# Substitutions in a nanobody against a Chloroflexota monooxygenase

The target was an antibiotic biosynthesis monooxygenase from Chloroflexota, possibly a single domain of the full protein. The site combined a helical surface with neighbouring loop and strand residues, mixing charged side chains with hydrophobic ones.

Target sequence: MYIVVVHSHIQPEHVERFREVTVENAEASRREAGCVRFDVIQQADDPTRFTFIEMFKSKEDGARHLETSHFTKWLEEAVPLMTEPRTRVIYQDVSLT

Starting nanobody (VHH): QVQLVETGGGLVQPGGSLRLSCTASGFTFSRDYMRWVRQAPGKGLEWLSGIFWDETDGTYADSVKGRFTISRDNAKNTLYLQMNSLQPDDTAVYFCAARVDIIDRRSGRLVAKDYWGQGTQVTVSS

Predicted structure:
């Protein structure tokens, strides 16, 4: 299991657009054969902050995701809406449902 | 300024080996997914291998799996590709590549951009 947690901080005026483009990417990502989970959550008390919980069957599937057209489109559309580069941290599972 | 510099290419006989190096600067190498790609004469870019920033196992295209080994040294900002059992159709310019979020100087906005260096020529010829 390969797990990446992503944190993004979005310019306030672009939160709605970011949600739209991110939902499209999340839906396409969940259709990847190697994708186990692709959850997008928004911080309840600060709507400018988003977290993605991305889980792939393997590192190879995670690398394959980075080469998809839906991810490339997301980079083009979403990165300019951020205030700073997103953070990406690799996690190991301890207990999953 | 993002800079990637590939070295270690050359002429080898079929079945031979080469080790490529890529030195990186101008971005946080230790937090980026790094890749090797190649471009054969008259062809598009072909992804070969990638490695995440935790320096563990690499990933490989089927065409090179078992022959090529990717590694990285985050302390030296250097990416490596060990190439064994080289064949004539491995002849190409080899690039290391990164996708980096940078501030676009003209707009002042963040953009995601693909970078690769000048490349290093690998020629496999009998």

Numbering is sequential along each chain and follows no antibody scheme. All structures and effects on binding were computed predictions, and none was measured.

In the starting model, the binder's CDR1 and CDR2 covered the region around target A63, L66 and R88, while CDR3 reached toward target L75, V79 and P85. Each variant was compared with the baseline, the best design up to that point.

## F52V

Shrinking F52 in CDR2 to valine left predicted binding about the same, so the starting design remained the baseline. The ring had rested against target Y2, K59, G62, A63, L66 and I90, whereas valine only grazed Y2 and I90. Binder D32 also lost its salt bridge to target R88. The contacts did not explain why these losses cost so little.

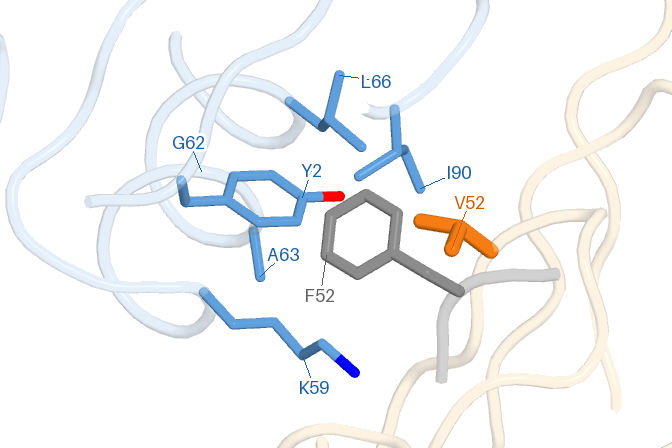
F52V beside target Y2, K59, A63, L66 and I90, with the old side chain in gray, the new one in orange and target residues in blue. Throughout, dashed lines are the polar contacts of just the one model drawn; the text goes by what most predictions agree on, which may be fewer bonds.

## T59I

T59I, also in CDR2, was predicted to be neutral and was not kept. Both side chains lay against target K59 and E60, suggesting that the threonine hydroxyl mattered little in this pose.

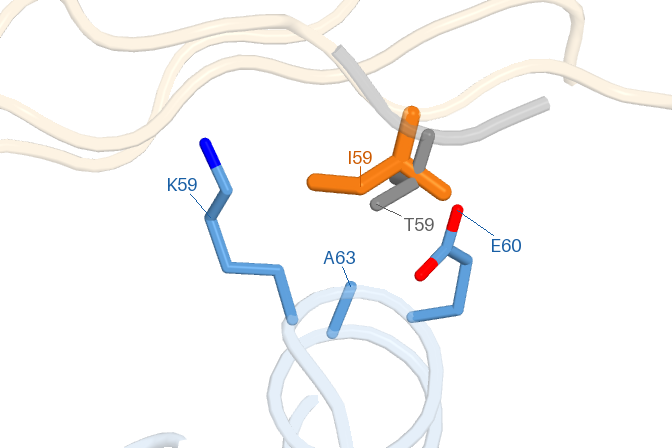
T59I with target K59, E60 and A63.

## D101K

Reversing the charge at CDR3 position 101 produced a large predicted loss. The aspartate had sat against target P85 and formed a salt bridge with R86; with lysine, the complex could not be modelled reliably. Replacing that attraction with repulsion between two positive groups was the likely cause.

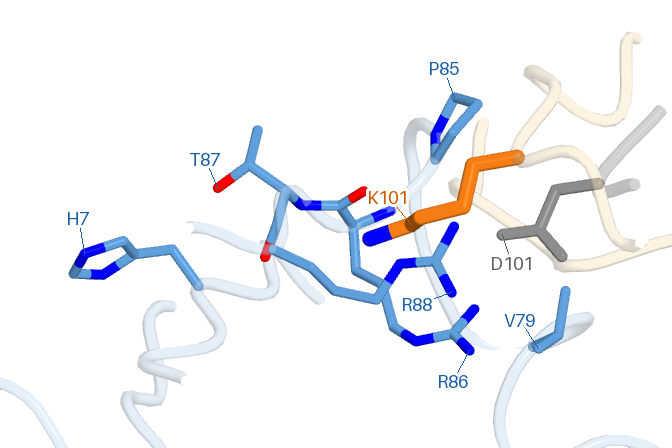
D101K laid onto the earlier design's pose, near target V79, P85, R86 and R88.

## L110P

Proline at CDR3 position 110 made no appreciable difference to predicted binding, and leucine stayed. Proline preserved the contacts with target V79, E84 and P85 and added M82 and T83, while binder I103 reached target P85 and binder R109 hydrogen-bonded to target Q11. A broader footprint alone was evidently not enough.

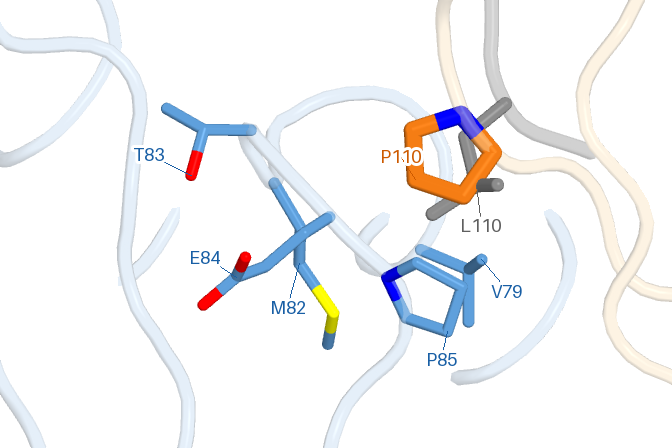
L110P with target V79, M82, T83, E84 and P85.

## R31Q

R31Q in CDR1 was expected neither to help nor to hurt, and was set aside. Arginine had only brushed target R88. Glutamine made a backbone hydrogen bond to that residue, an interaction that need not depend on a particular side chain.

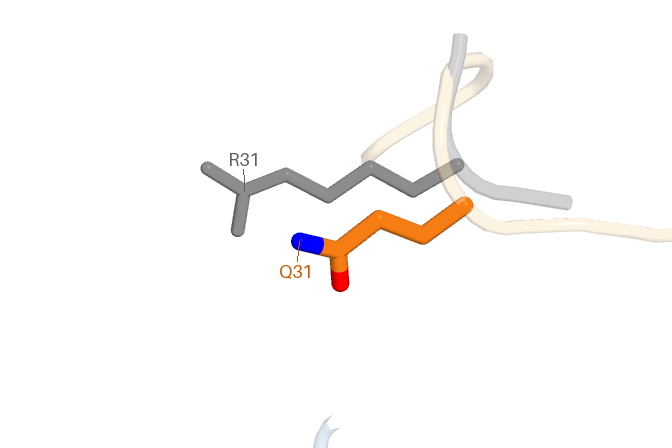
R31Q, with no target residue near enough to draw.

## I103R

I103R in CDR3 was predicted to boost binding and became the baseline. Isoleucine had made no consistent contact, but arginine hydrogen-bonded to the backbone of target T83. Binder D101 also gained contact with target V79, and binder L110 with target M82. A long hydrogen-bond donor suits an exposed loop backbone, and it may have helped seat the rest of CDR3.

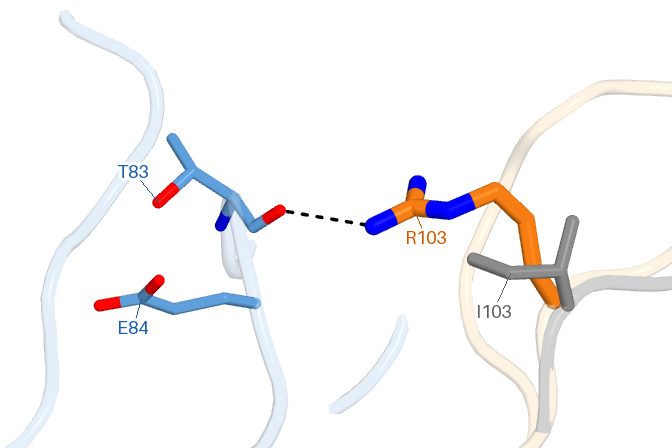
I103R with target T83 and E84.

## R99L

With leucine at CDR3 position 99, the nanobody was predicted to bind more weakly than the I103R baseline. Leucine retained arginine's contact with target L75, and binder A112 gained one with target V79, but the salt bridge from binder R35 to target E67 disappeared. The cost may therefore have been indirect.

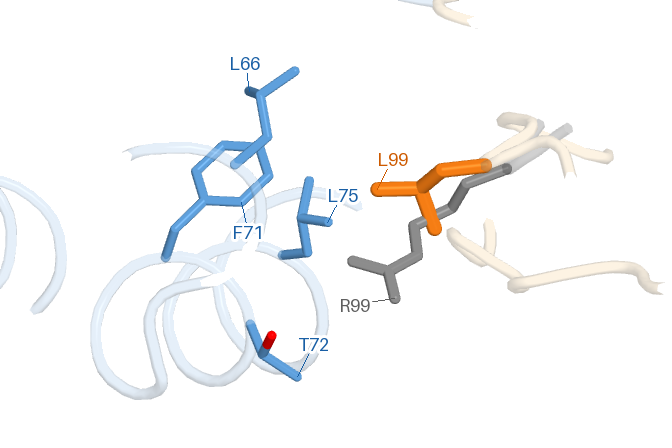
R99L with target L66, F71, T72 and L75.

## R106S

R106S in CDR3 had essentially no predicted effect and was not carried forward. Neither residue engaged the target consistently, as would fit a position outside the interface.

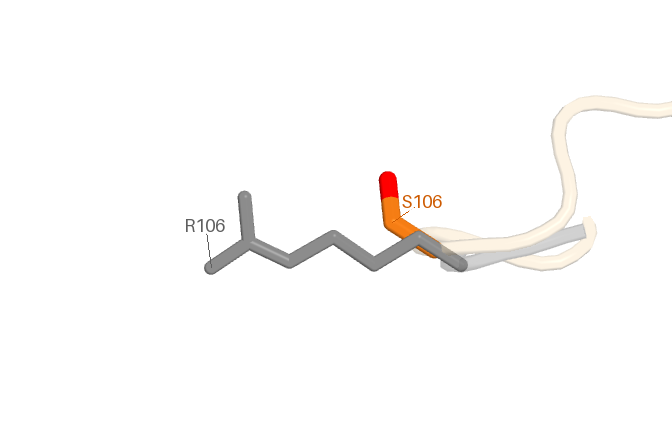
R106S, with no target residue within drawing range.

## R99N

Asparagine at position 99 was predicted to bind about as tightly as the baseline, which kept its arginine. It only skimmed target L75, while binder A112 again picked up target V79. Unlike leucine, it spared the bridge between binder R35 and target E67, which may explain why it was tolerated.

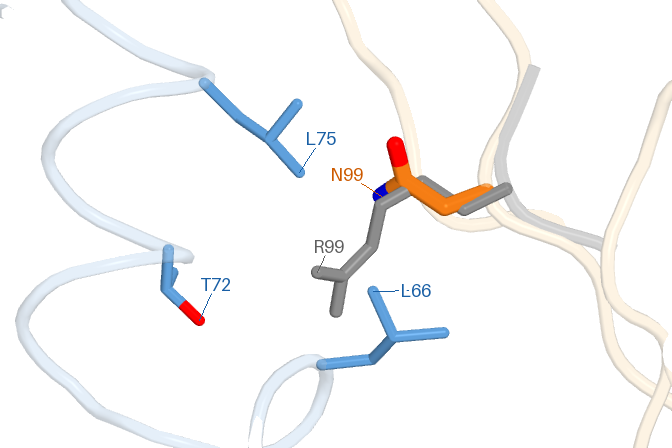
R99N with target L66, T72 and L75.

## W53D

Replacing W53 in CDR2 with aspartate gave a large predicted gain, making I103R+W53D the baseline. Tryptophan had lain against target R88 and I90 and hydrogen-bonded to the R88 backbone, yet aspartate found no lasting partner.

The surrounding contacts rearranged. Binder framework residue W47 met target A63 and E67, and binder F52 exchanged target Y2 for R88. Binder R31 lost a backbone hydrogen bond to target R88, and binder Y33 left target A63. Removing the bulky indole may have let the nanobody settle differently against the helix, although this variant could not separate the effects of size and charge.

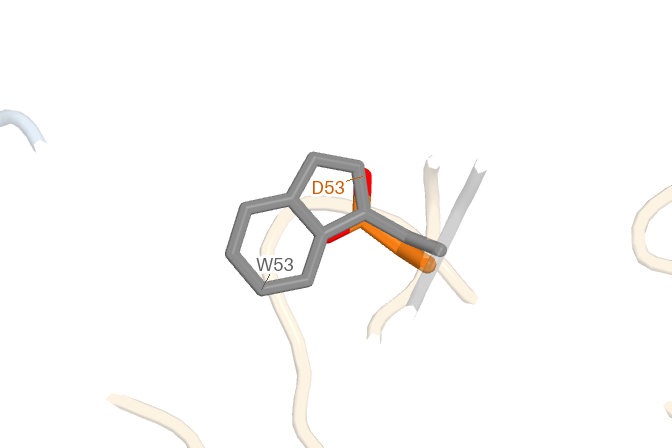
W53D, with the old binder laid onto the new pose and no target residue close enough to draw.

## R109W

R109W in CDR3 was expected to hurt binding relative to I103R+W53D. Arginine had made glancing contact with target H14 and P80, and tryptophan sat more firmly on P80. That contact did not account for the loss, though a flexible, charged residue may suit this edge of the interface better.

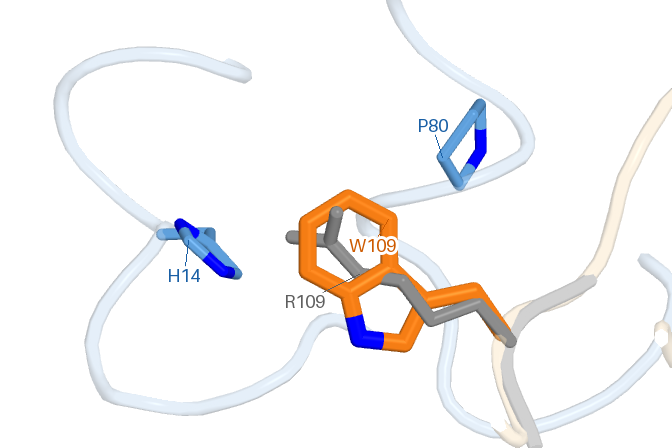
R109W with target H14 and P80.

## T59I on I103R+W53D

On this baseline, T59I was predicted to diminish binding. Threonine now touched target K59 and A63; isoleucine kept both and added E60, but binder E55 lost its salt bridge to target K59. The same substitution had been neutral earlier, so its cost probably depended on the rearranged interface.

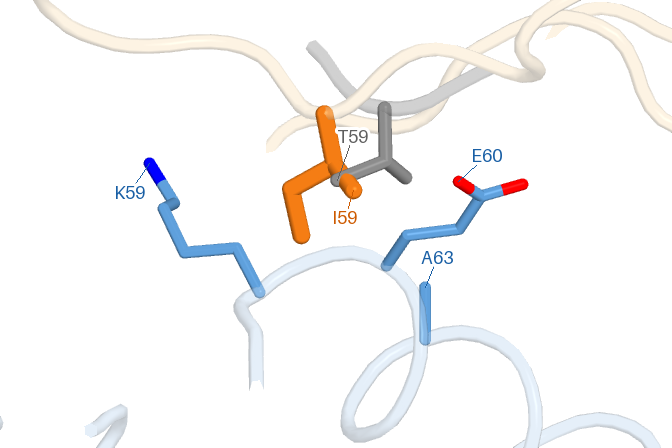
T59I alongside target K59, E60 and A63.

## R99D

Aspartate at position 99 brought a large predicted loss. In this baseline, arginine hydrogen-bonded to the backbone of target L66 and leaned on L75. Aspartate did neither, and a new hydrogen bond from binder E55 to target Y2 did not compensate. The side chain was probably too short, and its charge may have been unwelcome near target E67.

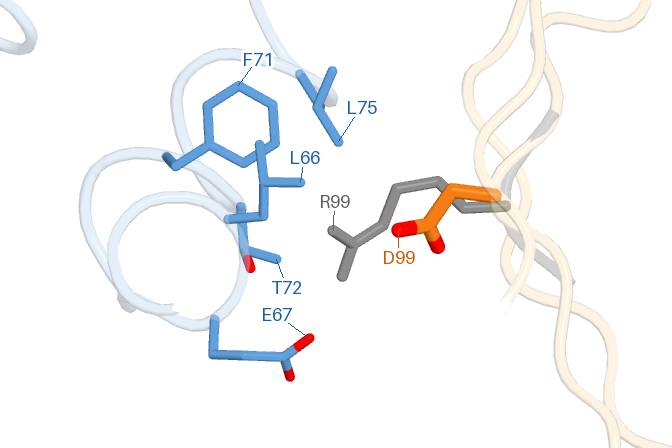
R99D with target L66, E67, F71, T72 and L75.

## R35N

The CDR1 variant R35N was predicted to bind far more weakly. Arginine's salt bridge to target E67 vanished, and asparagine formed no stable contact in its place. Binder W47 also lost target E67, and binder E55 lost its bridge to target K59, suggesting that the arginine helped hold a wider stretch of interface together.

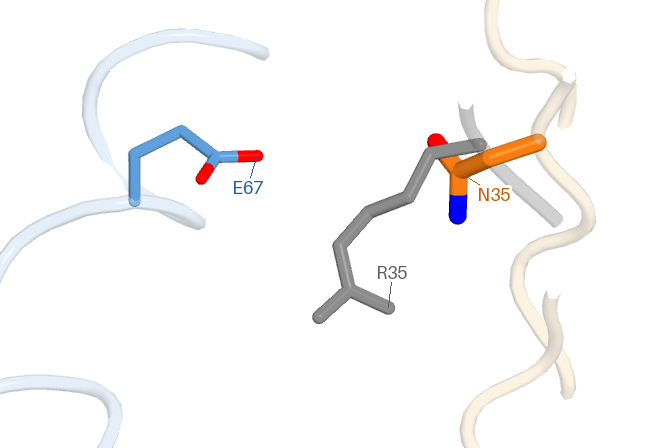
R35N with target E67.

## F52L

Leucine at position 52 was expected to hurt binding. It touched target L66 and R88 as phenylalanine had, and hydrogen bonds even appeared from binder Y33 and W47 to target E67 and from binder E55 to target Y2. These contacts left the loss unexplained. Since valine had been tolerated in the starting design, any preference for the ring may have been specific to this pose.

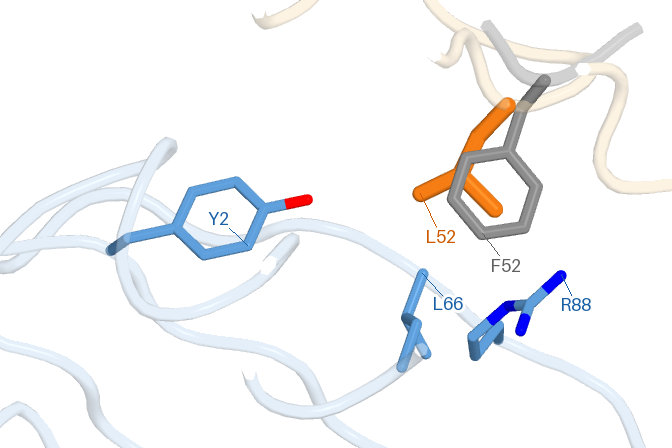
F52L with target Y2, L66 and R88.

## R99V

R99V was predicted to diminish binding. Valine gave up the hydrogen bond to the target L66 backbone and scarcely reached L75. Binder D101 also lost target V79, although binder R31 gained target T87. Together with leucine's result, this suggested that a purely hydrophobic side chain served the position poorly.

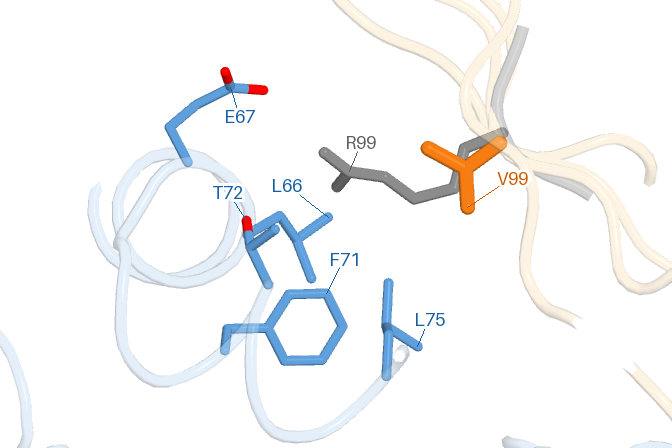
R99V with target L66, E67, F71, T72 and L75.

## The resulting design

The best design overall was I103R+W53D, predicted to bind far more tightly than the starting nanobody, with a confidently modelled interface.

Final sequence: QVQLVETGGGLVQPGGSLRLSCTASGFTFSRDYMRWVRQAPGKGLEWLSGIFDDETDGTYADSVKGRFTISRDNAKNTLYLQMNSLQPDDTAVYFCAARVDIRDRRSGRLVAKDYWGQGTQVTVSS

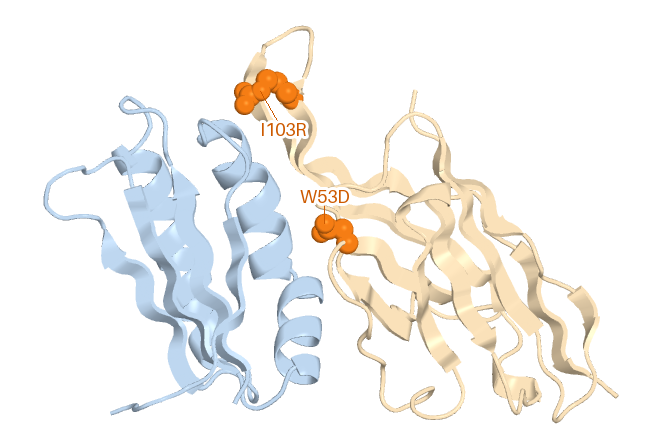
The whole final complex, with the target in pale blue, the binder in pale orange and the substituted side chains D53 and R103 as orange spheres.

## What this target wants from a binder

The predictions favored complementary charges, above all binder R35 opposite target E67 and binder D101 opposite target R86. Binder E55, D62 and K65 added salt bridges to target K59, R64 and E60, respectively, but were never varied. Arginine was favored at binder position 103, where it reached the target backbone, and it played a similar role at 99. There, asparagine was tolerated on an earlier baseline, while leucine, valine and especially aspartate were disfavored.

Hydrophobic contact came from binder Y33 and F52 on target L66, binder W47 on target A63, and binder L110 and A112 around target V79. At binder position 53, aspartate was strongly preferred to tryptophan despite having no steady contact. With it in place, the predictions favored keeping binder F52, T59 and R109. They argued against breaking the key charge pairs, and against adding hydrophobic bulk merely to touch more of the target.